# Tuning a helical minibinder against an HMG box protein

The target was an HMG box domain-containing protein from a bilaterian animal, possibly only part of the full protein. Its site spanned helices and loops in both halves of the chain.

Target sequence: MGKGDPKKPTGKMSSYAFFVQTCQEEYKKKHPDASVSFSEFSKKCSERWKTMSAKEKGKFEDMAKADKARYEREMKTYIPPKGETKKKFKDPNAPKRPPSAFFLFCSEYHPKIKGEHPGLSMGDVAKKLGETWNNTVAGDKQPYEKKAVELKEKYEKDIAA

Starting binder, 63 residues: SELERREALALEEAFFLMELARYMRENGVDVDEDTYDELVDYANDKFDEAEDIAEEIMEEEEQ

Modelled complex:
């Protein structure tokens, strides 16, 4: 059973990220079955964030500070699996990690589903992608699996250089 | 501003990838064992990108 590393800490979130997450949760409560364009929702959140007072923003800054403390505490005890390194510093020139076959499929079909059904929620789009993949026969999955292998081989070559 | 736009886009991608990973875990998608971890890693990269942009915005506000 190949689970990821369950001890790996999630990355810390900014105060803006906590604000957006909170806004999305509130919006979902008001509209539990509604489809929402995330781009429009995100734009409205950004506009609201710009007009909020420092006092109002302070609670999200407190959440970010608590999460930073959580992250730092967890990183003190985290031992990365073999072949994985702790990230303290992003290297923009580092080779990108290879995508899985499912991720390649989702990358191809995500814009098609959003274009055909622009009102679907993120969860509904994710559900449709997962169901479509599960209903795809092995032969039709093979091009994505082949591409994933090719990209993994390229990645391994790039990190050896 | 451009930085705020980039932060919002990164957050949108991060949330979508987490929803996709959640669906996989809850519904059993026919994928390799490492696929869930890869999706979470990609989502975390987007959260890290948004965090870096948020720090850049704060630095601009101090000017």
């Amino acid at each position: 059973m190949g689970k990821g590393d369950p001890k790996k800490p999630t990355g810390k979130m900014s105060s803006y990220a906590f604000f957006v997450q909170t806004c999305q949760e509130e919006y979902k409560k008001k509209h539990p079955d509604a489809s929402v364009s995330f781009s429009e929702f995100s734009k409205k959140c950004s506009e609201r964030w710009k007009t909020m007072s420092a006092k109002e923003k302070g609670k999200f800054e407190d959440m970010a500070k608590a999460d930073k403390a959580r992250y730092e505490r967890e990183m003190k005890t985290y031992i990365p699996p073999k072949g994985e390194t702790k990230k303290k510093f992003k290297d923009p020139n580092a080779p990108k990690r290879p995508p899985s076959a499912f991720f390649l499929f989702c990358s191809e079909y995500h814009p098609k589903i959003k274009g055909e059904h622009p009102g679907l929620s993120m969860g509904d789009v994710a559900k449709k992608l997962g169901e479509t993949w599960n209903n795809t026969v092995a032969g039709d999955k093979q091009p994505y699996e082949k591409k994933a292998v090719e990209l993994k081989e390229k990645y391994e070559k790039d990190i050896a250089a | 501003s451009e930085l705020e736009r980039r932060e919002a886009l990164a957050l949108e991608e991060a949330f979508f990838l987490m929803e996709l990973a959640r669906y996989m875990r809850e519904n059993g998608v026919d994928v390799d064992e490492d696929t869930y971890d890869e999706l979470v890693d990609y989502a975390n990269d987007k959260f890290d990108e948004a965090e870096d942009i948020a720090e850049e915005i704060m630095e601009e506000e101090e000017q």

All structures and effects on binding were computed predictions, and none was measured. Each mutant was made from the best design so far, and its replacements were carried forward only if it improved on that design.

## 1. L11->F + E12->L + L17->V + E38->D

This variant was predicted to bind less tightly than the starting design. Neither could be placed reliably on the target, so contacts could not explain the difference.

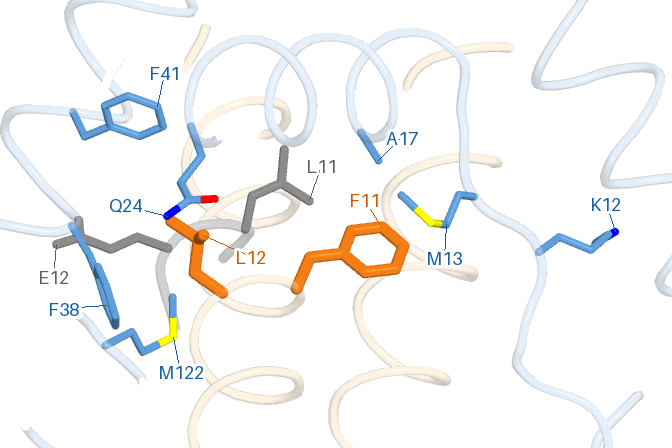
Binder L11->F + E12->L near target F38, F41 and M122, with old side chains gray, new ones orange and target residues blue. Dashes in these pictures mark polar contacts in a single prediction; some don't hold up in repeat predictions, and the text doesn't count them.

## 2. D37->Y + Y42->R

Introduced into the starting design, this pair produced a large predicted gain in binding and was kept. A credible pose emerged: on binder helix 2, Y37 lay against target K7 and hydrogen-bonded to it, while R42 bonded to the backbone of target R97 and P98 and touched F103. Arginine suits exposed backbone carbonyls, although either replacement could have driven the gain.

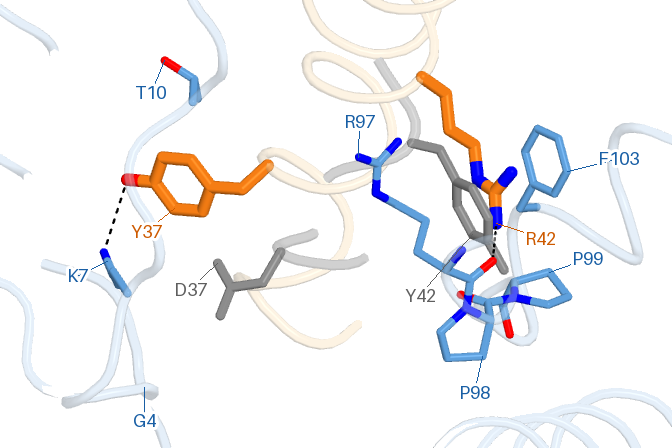
Binder D37->Y + Y42->R with target K7, R97, P98 and F103.

## 3. L17->Y + E33->P + E51->S

With these replacements, engagement was expected to be enhanced, and all three were retained. Binder Y17 still met target F103, and S51 still met target Y16, but positions 33 and 51 lost hydrogen bonds. A new salt bridge from binder D41 to target R97 may have compensated.

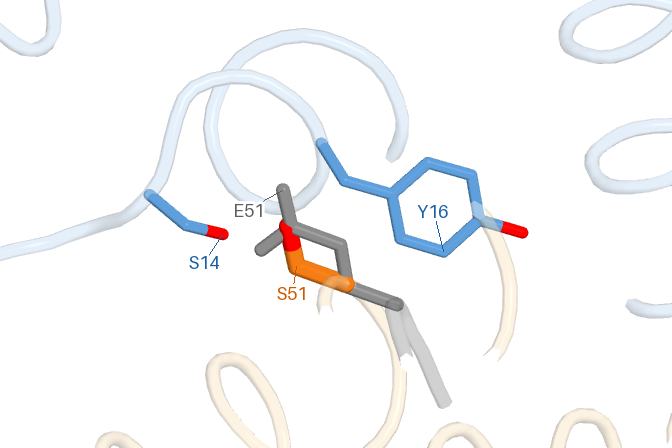
Binder E51->S beside target S14 and Y16.

## 4. L39->M + A54->V + I57->V + E61->F

This helix 2 mutant was predicted to bind about as tightly as the best design so far and was set aside. Binder M39 held target F103 but lost F102, while V54 touched target Y16 just as alanine had. Positions 57 and 61 made little or no contact.

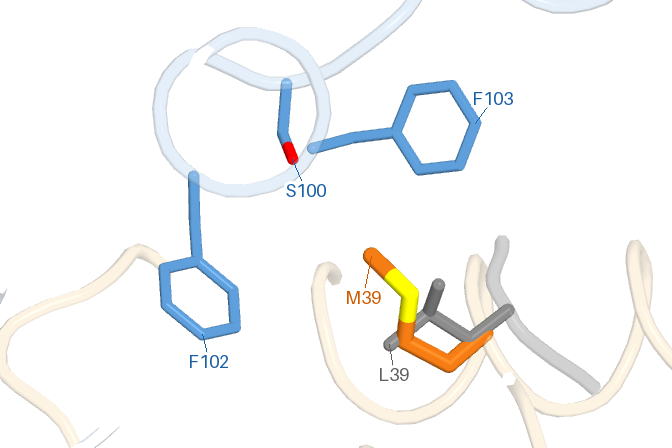
Binder L39->M beside target F102 and F103.

## 5. V31->F + D41->Q

Together these replacements produced a predicted loss in binding. In the binder's loop, F31 gave up valine's contacts with target F102 and W133, perhaps because the ring did not fit. Neutral Q41 could not maintain the salt bridge to target R97.

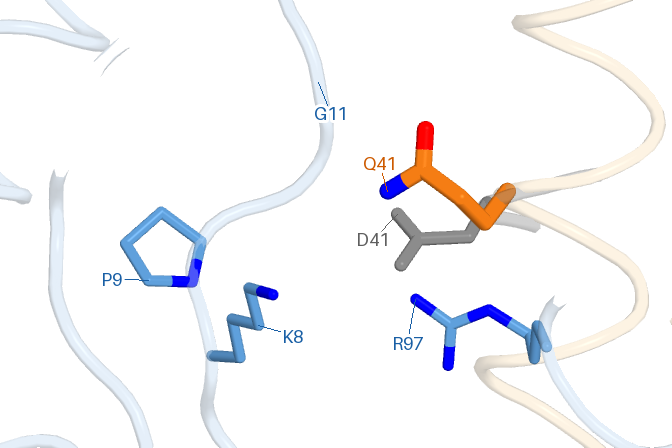
Binder D41->Q near target G11 and R97.

## 6. L39->F

When the binder took on L39->F, its modelled engagement was enhanced, and the replacement was kept. Like leucine, phenylalanine rested against target F102 and F103. Its broader ring probably suited this aromatic patch better, even though the binder's loop lost some packing.

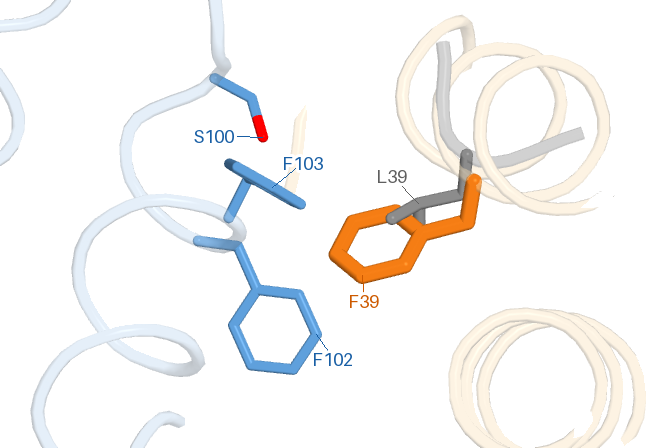
Binder L39->F with target S100, F102 and F103.

## 7. E12->I + F16->V

This helix 1 variant was predicted to bind far less tightly than the best design so far. Binder I12 lost the salt bridge to target K114. Where F16 had covered target H110, M122, V125 and L129, the smaller valine reached only H110. The pose also shifted, suggesting that one or both residues had anchored the helix.

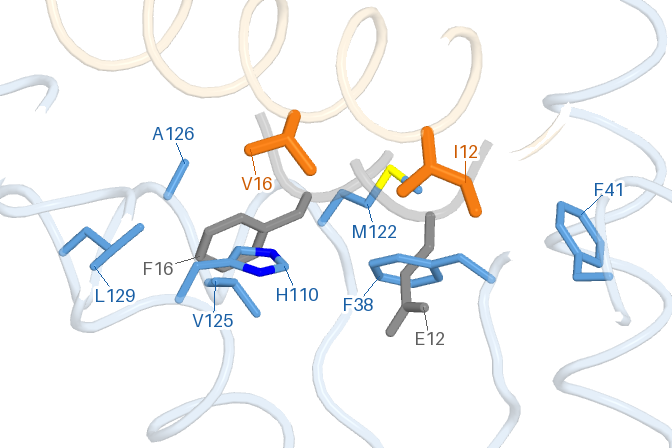
Binder E12->I + F16->V near target F38, H110, M122 and V125.

## 8. Y23->F + D41->P + R42->E

Introduced into the best design so far, this set caused a large predicted loss in binding. No reliable pose remained. Previously, binder Y23 had touched target K127 and G130, while binder D41 and R42 had bonded to the target's backbone. Proline may have distorted helix 2, and glutamate cannot donate arginine's hydrogen bonds.

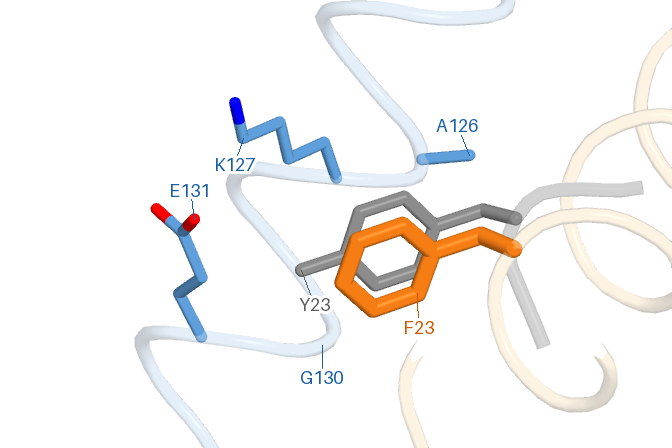
Binder Y23->F near target K127 and G130.

## 9. Y17->Q + R22->E + D30->L + A50->V

With these four replacements, engagement was expected to be severely impaired. Binder D30 had formed a salt bridge with target K141 and backbone hydrogen bonds with W133 and N134; leucine kept none. Binder Q17 only grazed target F103. These losses apparently outweighed removing binder R22's positive charge from beside target K28.

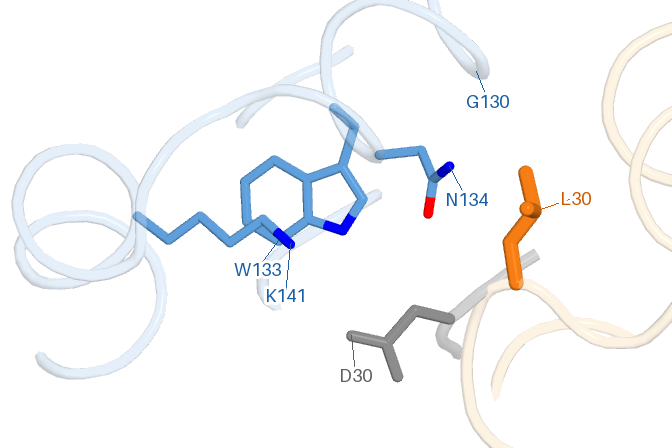
Binder D30->L with target W133, N134 and K141.

## 10. E12->D + A54->L + E61->F

This mutant was predicted to bind less tightly than the best design so far. Binder D12 retained its charge but lost the bridge to target K114, plausibly because aspartate is one carbon shorter. Binder F61 forfeited another bridge, to target K50, although L54 gained packing against target W49 and K50.

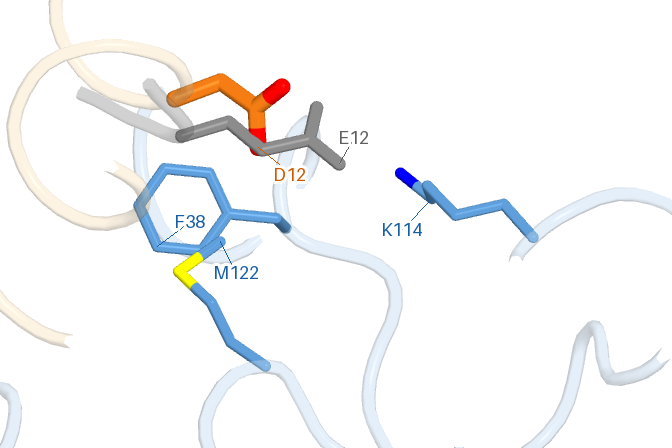
Binder E12->D near target F38 and K114.

## 11. E12->F + M18->Y + T35->K + R42->K

These replacements produced a steep fall in predicted binding. The mutant could not be positioned with confidence, leaving the cause uncertain. It lacked three side chains that had engaged the target: E12 (with target K114), T35 (with target F102) and R42 (with target R97 and F103).

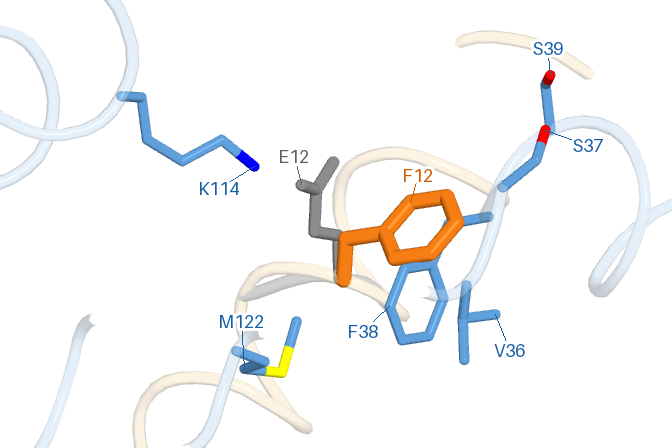
Binder E12->F, laid onto the earlier design's pose, near target F38, K114 and M122.

## 12. A8->T + L11->Y + F16->W + Y37->W

Once the binder took on these larger residues, its modelled engagement was impaired. Binder Y11 exchanged target V20 and S42 for Y16, and binder E7 lost its hydrogen bond to that same target tyrosine. The tryptophans at 16 and 37 added target A126 and T10, respectively, so extra contact did not ensure a better fit.

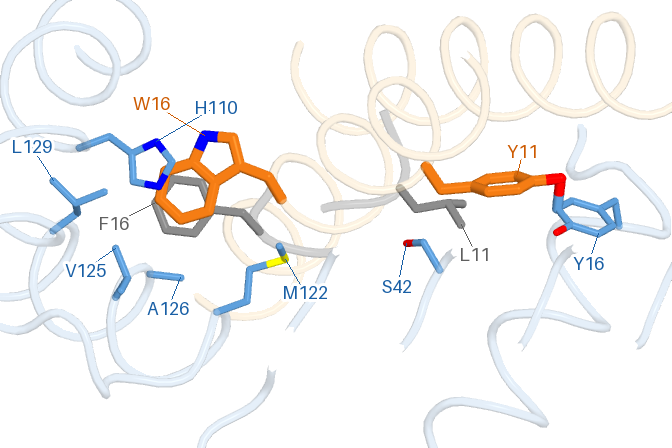
Binder L11->Y + F16->W with target Y16, S42, H110 and A126.

## 13. E7->H + F16->L + A54->F + E55->F

This variant was predicted to bind more tightly and became the best design so far. Both new phenylalanines on helix 2 met target Y16 and W49, with F54 also reaching target C45 and S46. Binder H7 hydrogen-bonded to target Y16 and S42. Covering the aromatic patch may have offset binder L16's retreat from target V125 and L129, but no replacement was tested alone.

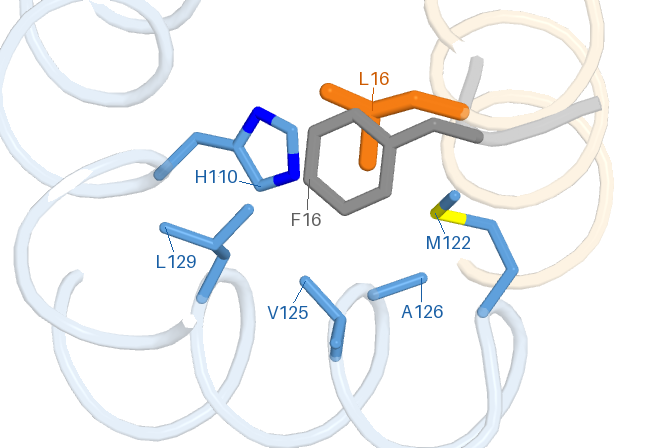
Binder F16->L with target H110, M122, V125 and L129.

## 14. F39->L

Introduced into the best design so far, this reversal produced a predicted loss in binding. Leucine touched target F102 but no longer F103. As in mutant 6, a single replacement showed a preference for phenylalanine here.

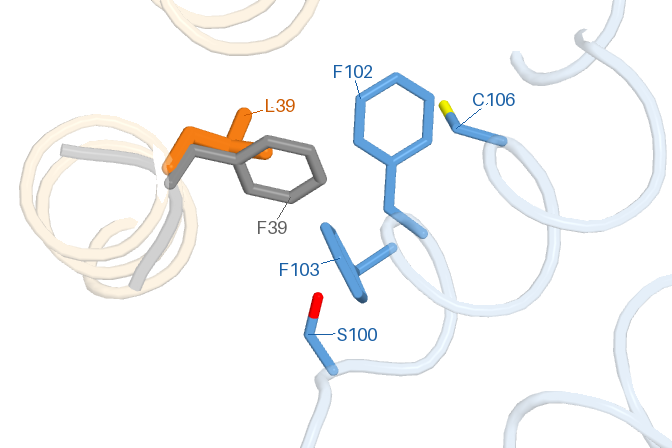
Binder F39->L near target F102, F103 and C106.

## 15. L11->V + E12->W + D30->H + F55->L

With this set, engagement was expected to be greatly impaired. Binder W12 and H30 made new packing contacts but lost the salt bridges to target K114 and K141. The smaller V11 kept only target F41, and L55 fell away from target Y16 and W49. Both charge pairing and shape probably suffered.

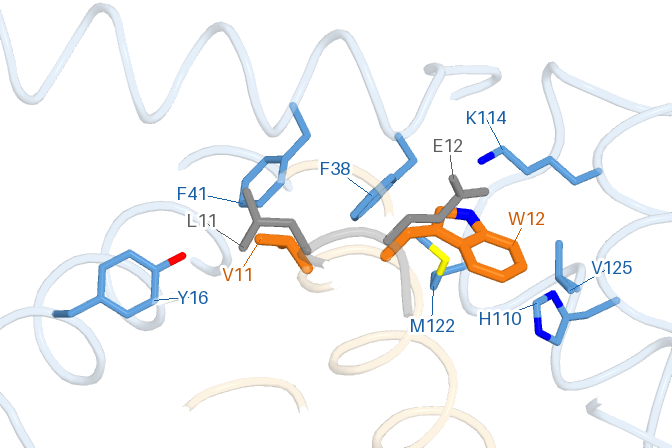
Binder L11->V + E12->W with target F38, F41, H110 and K114.

## 16. M18->Q + M24->I + V40->S + F54->H

This mutant was predicted to bind about as tightly as the best design so far and was not adopted. Binder H54 kept a ring against target Y16 and W49 and hydrogen-bonded to S46. Binder I24 still met target F102, Q18 stayed peripheral, and S40 only brushed target T10.

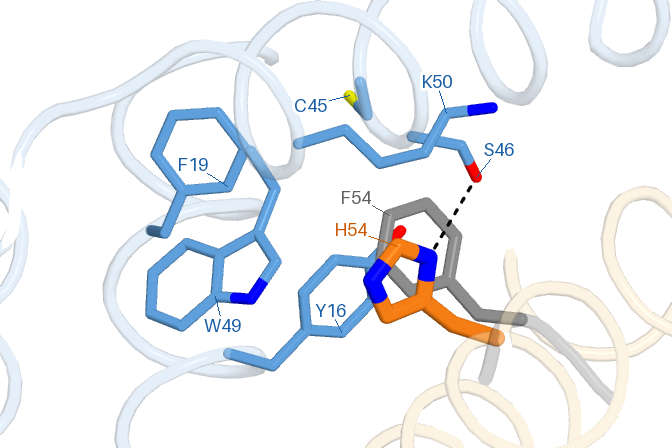
Binder F54->H with target Y16, S46 and W49.

## 17. T35->V + S51->E + F54->H

These replacements produced no net change in predicted binding and were not kept. Binder E51 hydrogen-bonded to target S14, H54 did so to target W49, and V35 preserved contact with target F102. Packing lost at binder positions 50, 55 and 58 may have balanced the new bonds.

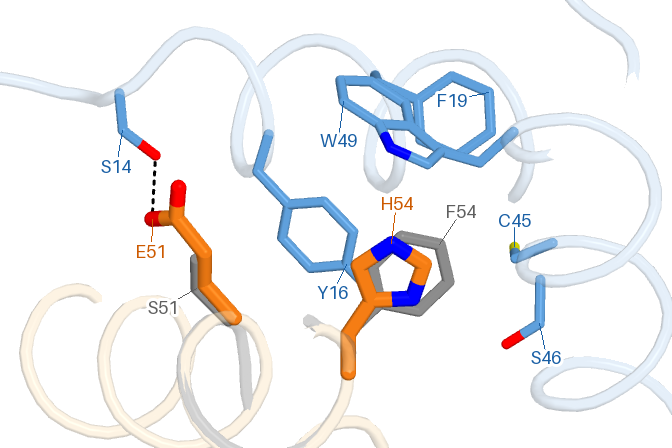
Binder S51->E + F54->H near target S14, Y16 and W49.

## The final design and what the target favored

Mutant 13 was the best overall, with far better predicted binding than the start. It carried E7->H + F16->L + L17->Y + E33->P + D37->Y + L39->F + Y42->R + E51->S + A54->F + E55->F.

Final sequence: SELERRHALALEEAFLYMELARYMRENGVDVDPDTYYEFVDRANDKFDEASDIFFEIMEEEEQ

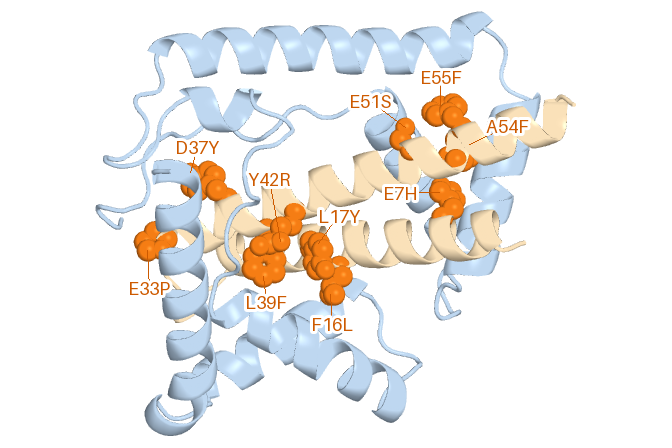
The final complex, with the target pale blue, the binder pale orange and side chains that differ from the start as orange spheres.

The predictions favored rings against the target's aromatic patches. The firmest case was binder F39 on target F102 and F103. Rings at binder positions 54 and 55 appeared to suit target Y16 and W49, with histidine tolerated at 54. On helix 1, L11 and F15 covered target F38 and F41, while leucine or phenylalanine at 16 met target H110 and M122.

The favored polar anchors, inferred only from combined replacements, were binder E12 for target K114, D30 for target K141, D41 for target R97, and R42 for that target arginine's backbone. The predictions argued against removing these charges, shortening E12, shrinking positions 11 or 16 to valine, or placing bulky rings at 11 or 31.